# A minibinder on the helical face of a glyoxalase-related protein

The surface this binder covers is largely helical, with leucine, methionine and alanine side chains bordered by polar groups and short loops. It belongs to a glyoxalase-related protein domain-containing protein from Paracoccaceae, and the sequence shown may be just one domain. The binder, 66 residues long, meets it with two helices.

Target sequence: MTVKTVKEAKAQAKRLADAMARAGNPVALSKAYELNAQAAGYADWNTMAAALKRPEAQGLALGDTVRGRYLGHPVTGRIHALRRKGAAHIDIEIALDEPVDVVESKAFSSLRRRVRATIGADGRSIGRRSDGVAHLELD

Starting binder sequence: QSSRPLTRKEKAMAMALFRFAVEVIGGLNPRVLERTFRRMLRNLGITNAAQLERFLDAGWRALRRQ

Here is the predicted structure of the unmutated complex.
Amino acid sequence: MTVKTVKEAKAQAKRLADAMARAGNPVALSKAYELNAQAAGYADWNTMAAALKRPEAQGLALGDTVRGRYLGHPVTGRIHALRRKGAAHIDIEIALDEPVDVVESKAFSSLRRRVRATIGADGRSIGRRSDGVAHLELD
Amino acid sequence: QSSRPLTRKEKAMAMALFRFAVEVIGGLNPRVLERTFRRMLRNLGITNAAQLERFLDAGWRALRRQ
Repeated sequence: MTVKTVKEAKAQAKRLADAMARAGNPVALSKAYELNAQAAGYADWNTMAAALKRPEAQGLALGDTVRGRYLGHPVTGRIHALRRKGAAHIDIEIALDEPVDVVESKAFSSLRRRVRATIGADGRSIGRRSDGVAHLELD
Repeated sequence: QSSRPLTRKEKAMAMALFRFAVEVIGGLNPRVLERTFRRMLRNLGITNAAQLERFLDAGWRALRRQ
């Protein structure tokens, strides 16, 4: 379950700490916060907490189904990897439901099952085509 | 070198951590879960590849029993 607030994230981490203690492997609460952040795709707890205070990035989590356009082609898939970089940018990798051919040559096929991009708060990649359209645009 | 069997405490930890990863991710995508679980284990100091695989086995077995 994707949490929306720091308070919810702390409660979630406390449940982990309690479960680990019941399993005979107690950890400090600060470690449980760091484990929670790593499970949610952040580098550390401070980064997660800062991002949760900003509303624009709260809708994406590992394993989420996403839809959008990639190089003009409609795509759907699941977030395979996500690393939040401060409040404004997300490094994202999407495992596509169906491959897309990003570069085509008669000698070589370049079907991609995964799309990687850095996206801003608007869900659009910083990488763009020569016409100014973002390489990846999430709906 | 070669991985030893997990202790009871280690199996219980694997179950707790794997269930937590499922909760946070909100799904059972194997690649996402396994990547996430490995990151958590490495943060706990478990870096031996064979041992990581035993932890993964324990996590998946715990879910299948449910």

All structures and outcomes here come from computer prediction, with nothing measured in an experiment. Each candidate makes one or two replacements in the current lead, which is at first the starting binder, and is compared with that lead.

## Helix 1 and the target's nonpolar face

Problem: What does V24->L, in binder helix 1, do?

Solution: It is predicted to diminish binding, so the starting binder remains the lead. Valine rests against target A39 and A40, whereas leucine keeps only A39. Binder R35 gains a salt bridge to target E93, but binder F20, M40 and L44 lose some of their packing. The longer side chain may shift how the helices sit.

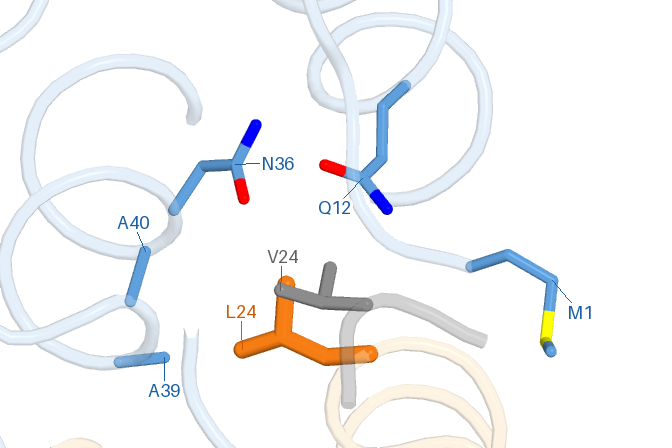
V24->L beside target Q12, A39 and A40, with the old side chain gray, the new one orange and target residues blue. Only one of the repeated predictions is pictured each time, with dashes for its possible hydrogen bonds; the text counts only contacts that most of the models share.

Problem: How does F20->Y, a turn earlier on the same helix, fare?

Solution: The predicted loss is large, and the lead stands. Phenylalanine lies among target Q12, L16, N36 and A39, while the tyrosine candidate cannot be placed reliably. Tyrosine adds only a hydroxyl at the ring's tip, which suggests that this spot lacks either room or a hydrogen-bond partner for it.

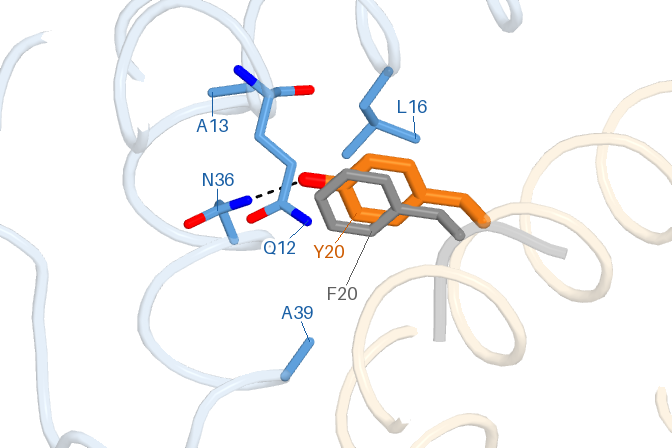
F20->Y among target Q12, L16, N36 and A39.

Problem: What follows from K9->S/F20->I, both in helix 1?

Solution: The modelled interaction gets much weaker, and neither replacement is kept. In the lead, the backbone of binder K9 hydrogen-bonds to target N25, and binder F20 fits between target L16 and N36. No dependable arrangement emerges for the candidate. Branched isoleucine may be a poor substitute for a flat ring, though serine could also contribute.

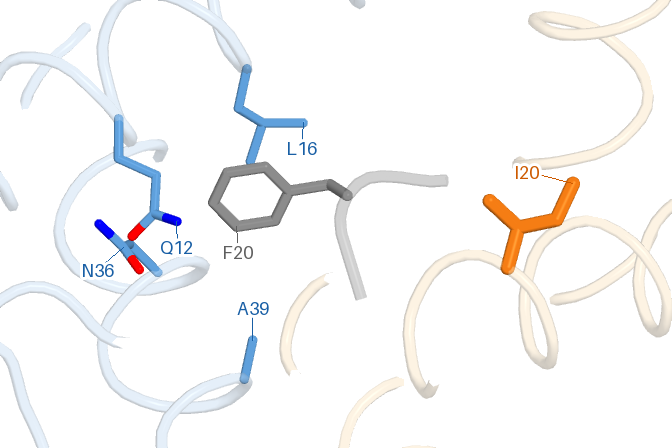
F20->I with target Q12, L16, N36 and A39.

Problem: What is the effect of M13->S/A16->W, on neighboring turns of helix 1?

Solution: This pair is predicted to diminish binding sharply and is dropped. Binder M13 leans on target M20 and N25, and binder A16 meets target A19; the candidate's position is uncertain. Serine removes nonpolar surface, while tryptophan adds bulk where two alanines approach closely. Either could be responsible.

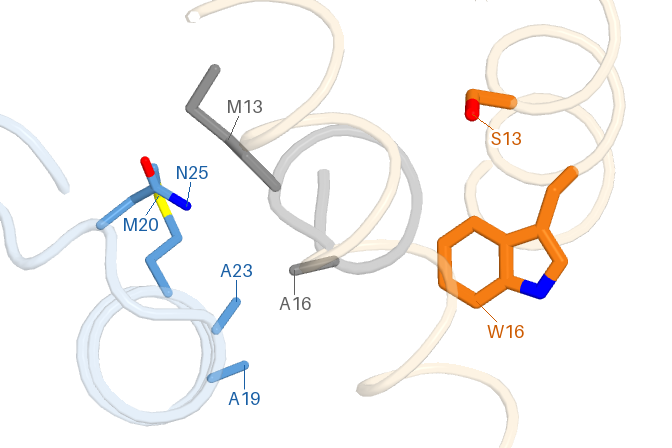
M13->S/A16->W facing target A19, M20, A23 and N25.

Problem: How does the binder respond to L17->K, midway along helix 1?

Solution: A large predicted loss leaves the lead unchanged. Leucine nestles against target L16 and M20, but with lysine no trustworthy complex forms in the model. The likely cost is burying a charge among nonpolar side chains that cannot compensate for its lost water.

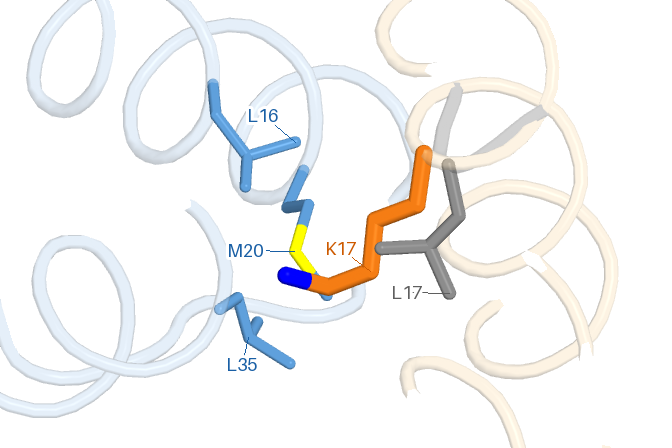
L17->K near target L16, M20 and L35.

## Around the end of a target helix

Problem: What comes of V24->T/M40->V, one replacement in each binder helix?

Solution: The modelled interaction weakens greatly, so both are discarded. Binder V24 covers target A39 and A40, and binder M40 spans target L35 and A39. The candidate has no reliable placement. Threonine brings a hydroxyl to a nonpolar contact and valine has less reach than methionine, so both may loosen the fit around target A39.

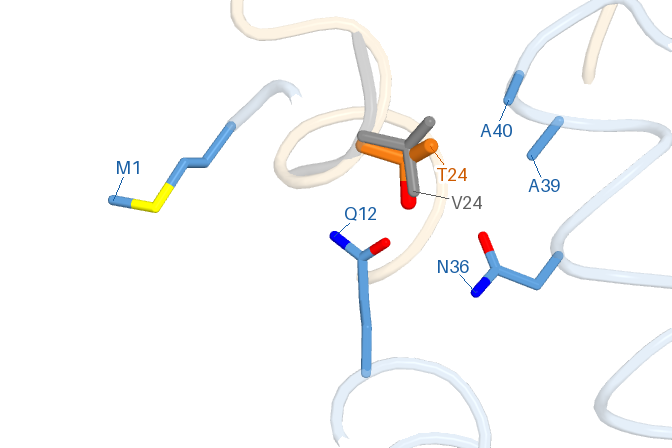
V24->T with target Q12, N36, A39 and A40.

Problem: What happens with I25->R/R31->E, in helices 1 and 2 respectively?

Solution: The pair is predicted to boost binding and becomes the current lead. Isoleucine only grazes target A39 and L62, whereas arginine hydrogen-bonds to the backbone of target A39 and A40. Carbonyls at a helix end often have bonding capacity to spare, which could suit arginine. Binder R39 also gains a hydrogen bond to target Q38. Binder position 31 has no steady target contact before or after, but its charge reversal may still contribute.

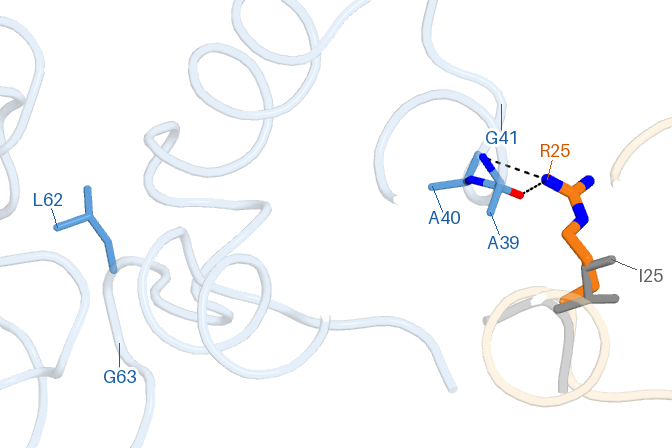
I25->R beside target A39, A40, G41 and L62.

## The flanks of the nonpolar face

Problem: What does A12->W, early in helix 1, do?

Solution: It brings a large predicted loss and is not adopted. Binder A12 sits directly against target A23, and the tryptophan candidate finds no convincing position. An alanine pair lets helices come close, and a bulky double ring probably holds them apart.

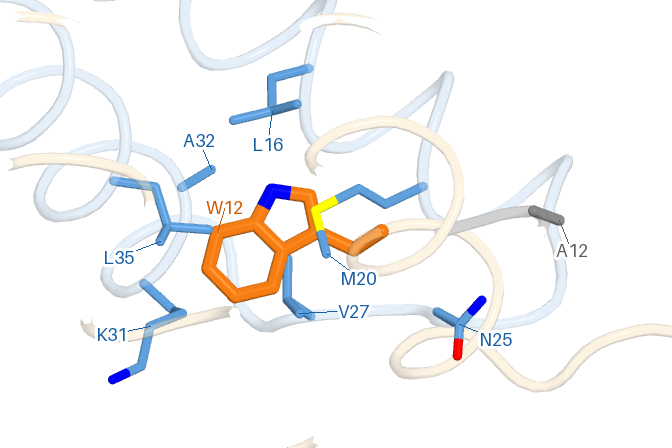
A12->W shown with target L16, M20, N25, K31 and L35.

Problem: How does M13->F/M40->I, which replaces a methionine in each helix, fare?

Solution: Predicted binding falls steeply, and the lead keeps both methionines. Binder M13 contacts target M20 and N25, and binder M40 contacts target L35 and A39; the candidate's placement is unresolved. Both new residues are nonpolar, so shape seems the likelier problem. Methionine can bend where a ring or branched chain cannot, although neither position is tested alone.

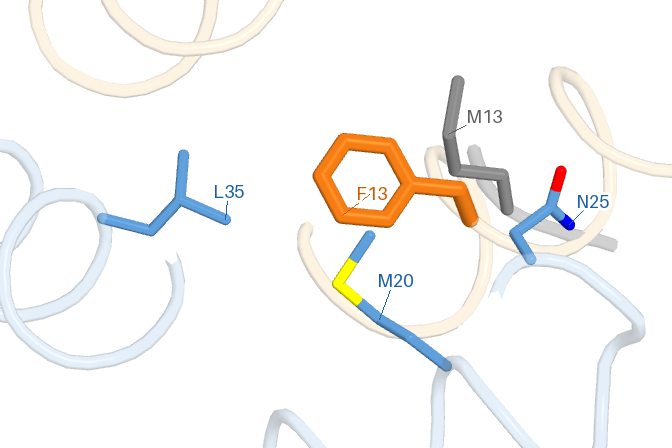
M13->F near target M20, N25 and L35.

Problem: What results from A12->V/L44->V, in helices 1 and 2?

Solution: The modelled interaction gets much weaker, and the pair is set aside. Binder V12 still meets target A23, but binder V44 keeps only target L35, losing leucine's contact with target K31. Binder R39 also loses its hydrogen bonds to target Q38 and the backbone of target Y42. Shorter reach at position 44, crowding at position 12 or valine's lower preference for helices could each matter.

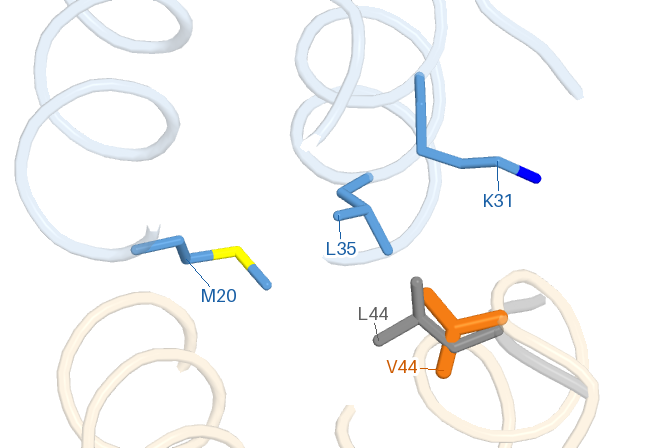
L44->V with target M20, K31 and L35.

Problem: What is the effect of A12->S/E23->A, both in helix 1?

Solution: These replacements are predicted to diminish binding heavily, so the lead holds. Binder A12 touches target A23, while binder E23 makes a salt bridge to target R15, a hydrogen bond to target Q12 and a backbone link to target M1. The candidate cannot be positioned with confidence. Alanine cannot supply glutamate's side-chain bonds, and serine makes a nonpolar contact more polar, so the cause may be shared.

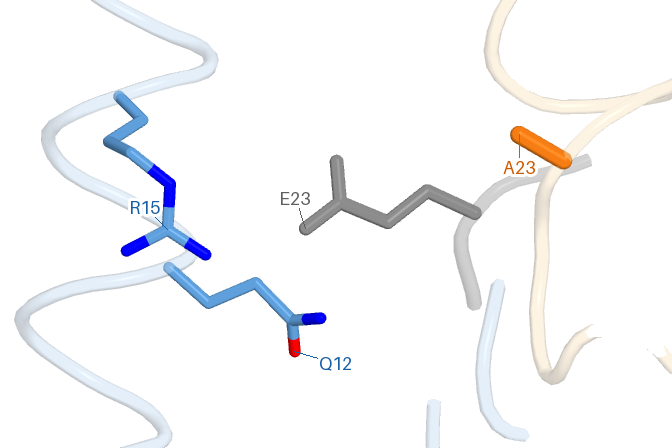
E23->A opposite target Q12 and R15.

## The middle of the interface and its rim

Problem: What follows from F20->H/R25->Q, in the later part of helix 1?

Solution: This is a predicted gain, and the candidate becomes the current lead. Histidine retains phenylalanine's contact with target Q12 and L16, gives up target A39 and adds a hydrogen bond to target N36. Binder V24 now reaches target Q12 too. Glutamine merely brushes target A39 and L62, without arginine's backbone bonds, and binder R39 loses its bonds to target Q38 and Y42. A compact, hydrogen-bonding ring plausibly suits this partly polar spot, but the gain belongs to the pair.

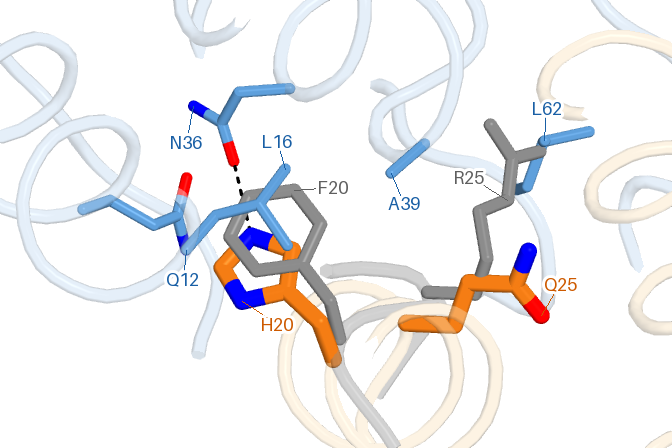
F20->H/R25->Q with target Q12, L16, N36, A39 and L62.

Problem: How does the binder respond to H20->D/R35->G, one in each helix?

Solution: A large predicted loss keeps both out of the lead. Binder H20 lies against target Q12 and L16 and bonds to target N36, whereas binder R35 only skims target H80 and A81. The candidate yields no dependable complex. Aspartate would put a charge beside target L16 without a ring to cover it, and glycine may destabilize helix 2.

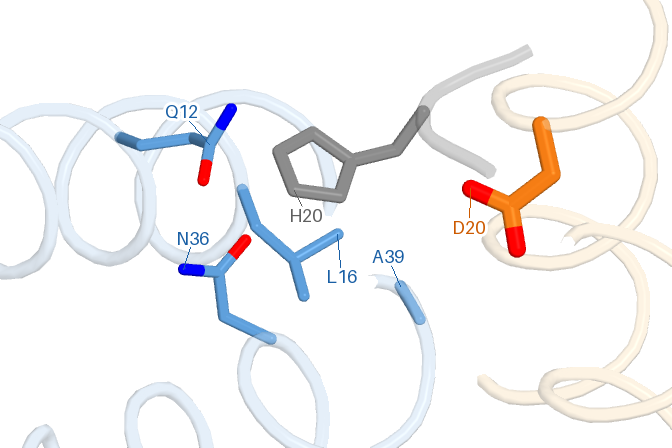
H20->D among target Q12, L16, N36 and A39.

Problem: What comes of E23->V/T36->M, in helices 1 and 2?

Solution: Predicted binding is essentially unchanged, and the lead stays. In this lead, binder E23 has only glancing contact with target M1 and R15, and valine keeps just the touch on M1. Methionine extends binder T36's contact with target A39 to G41, and binder M40 picks up target Q38. Either these changes matter little or their effects cancel.

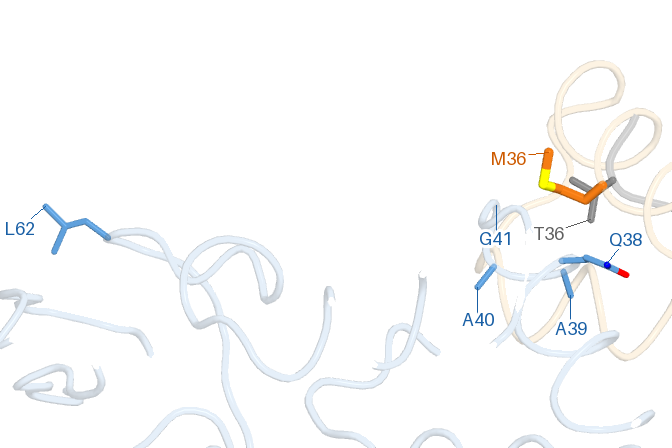
T36->M beside target Q38, A39, A40 and G41.

Problem: What does A12->I/E31->T, again one in each helix, do?

Solution: The modelled interaction gets weaker, and neither is carried forward. Isoleucine preserves binder A12's contact with target A23. Binder E31, however, forms a salt bridge to target R114 in the current lead, and threonine has no steady partner. The missing charge pair may explain the loss, as may extra bulk at position 12.

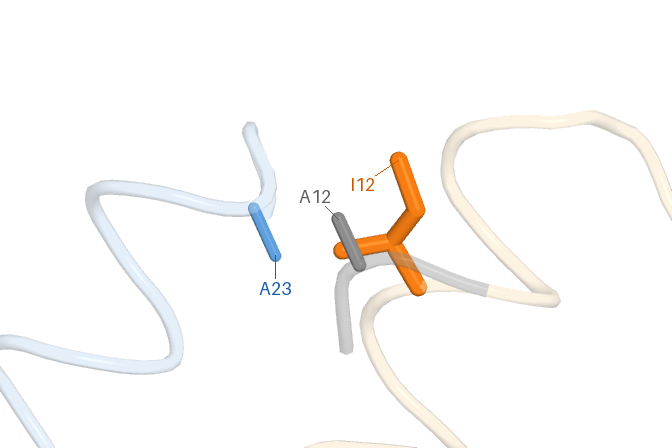
A12->I against target A23.

## Along the face of helix 1

Problem: What happens with L17->F/E23->R, both in helix 1?

Solution: The pair is predicted to diminish binding greatly and is dropped. Phenylalanine widens binder L17's contact from target M20 to include L16 and L35, while arginine, like glutamate, hardly reaches target M1. Yet binder K9 loses its hydrogen bond to the backbone of target G24, and binder V24 leaves target A39. The ring may lever the helix out of place, or arginine may be repelled by target R15.

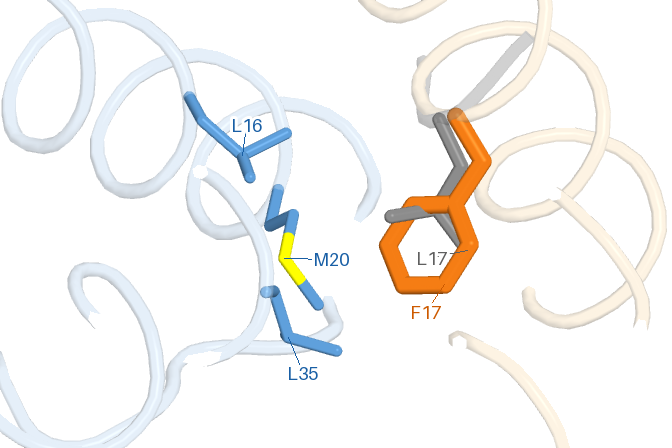
L17->F with target L16, M20 and L35.

Problem: How does A16->M/E23->D, two turns apart on helix 1, fare?

Solution: The result is a predicted loss, so the lead is retained. Methionine adds target M20 to alanine's contact with target A19, and binder D23 makes a backbone hydrogen bond with target M1, which glutamate only grazes. Meanwhile binder K9 loses target G24, binder A12 loses target A23 and binder H20 loses target Q12. These scattered losses suggest a displaced helix, perhaps from the added bulk at position 16.

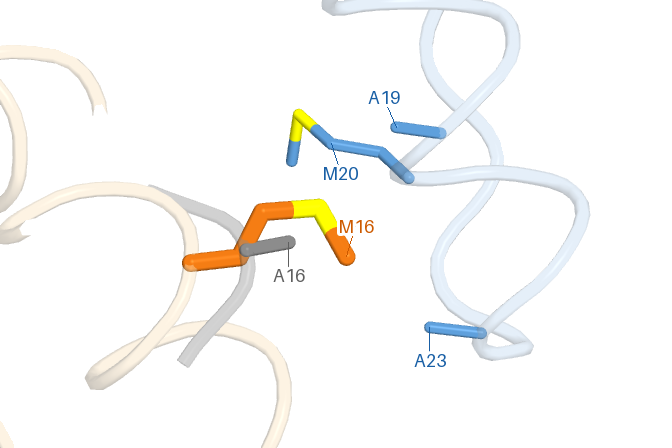
A16->M facing target A19, M20 and A23.

Problem: What is the effect of A21->L, in the later part of helix 1?

Solution: The modelled interaction gets stronger, and this candidate becomes the current lead. Alanine scarcely reaches target A39, whereas leucine settles against it, although binder K9 loses some packing with target G24. As the only replacement, leucine earns the credit, probably by filling spare space with a nonpolar side chain that favors helices.

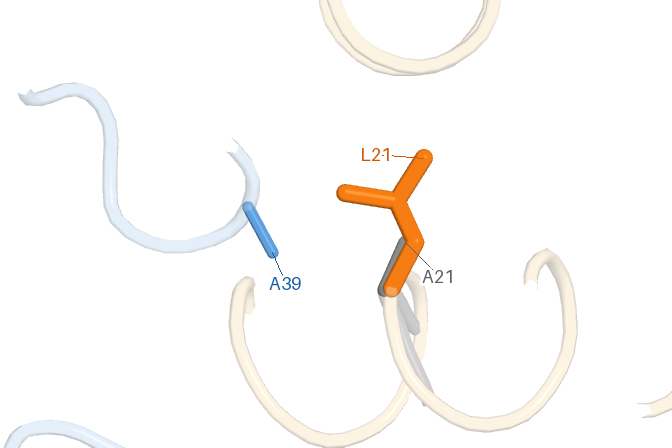
A21->L beside target A39.

## The whole interface

This last lead is the best design overall. It carries F20->H/A21->L/I25->Q/R31->E relative to the start and is predicted to bind much more strongly, with a confidently modelled interface. In this complex, binder Q25 hydrogen-bonds to the backbone of target A39.

Final binder sequence: QSSRPLTRKEKAMAMALFRHLVEVQGGLNPEVLERTFRRMLRNLGITNAAQLERFLDAGWRALRRQ

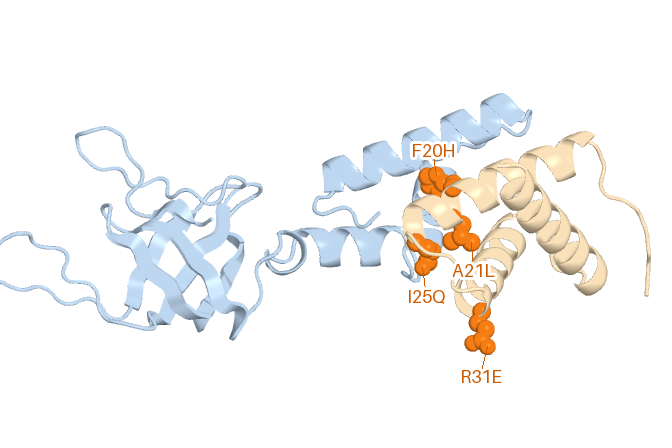
The whole final complex, with the target pale blue, the binder pale orange and side chains that differ from the start as orange spheres.

The predictions favor a closely fitted nonpolar core. Small binder residues A12 and A16 face target A23 and A19, while binder M13 and L17 cover target M20, with L17 also reaching target L16. Binder L21, V24, T36 and M40 gather around target A39, and binder M40 and L44 cover target L35.

At the polar margins, the predictions favor a compact ring at binder position 20, with histidine bonding to target N36, and a hydrogen-bond donor at position 25 near the backbone of target A39. Glutamate at binder position 31 can pair with target R114. These preferences all come from paired replacements, so their separate value is uncertain. Binder K9 bonds to target G24 and N25, and binder N43, which is never varied, bonds to target K31 and Q38.

The clearest things to avoid, each a predicted loss on its own, are tryptophan at binder position 12, lysine at 17, tyrosine at 20 and leucine at 24. Paired replacements also argue for caution in enlarging position 16 or replacing either interface methionine. Added bulk is favored where it appears to fill a gap, as at position 21, and tends to be disfavored where the helices already meet.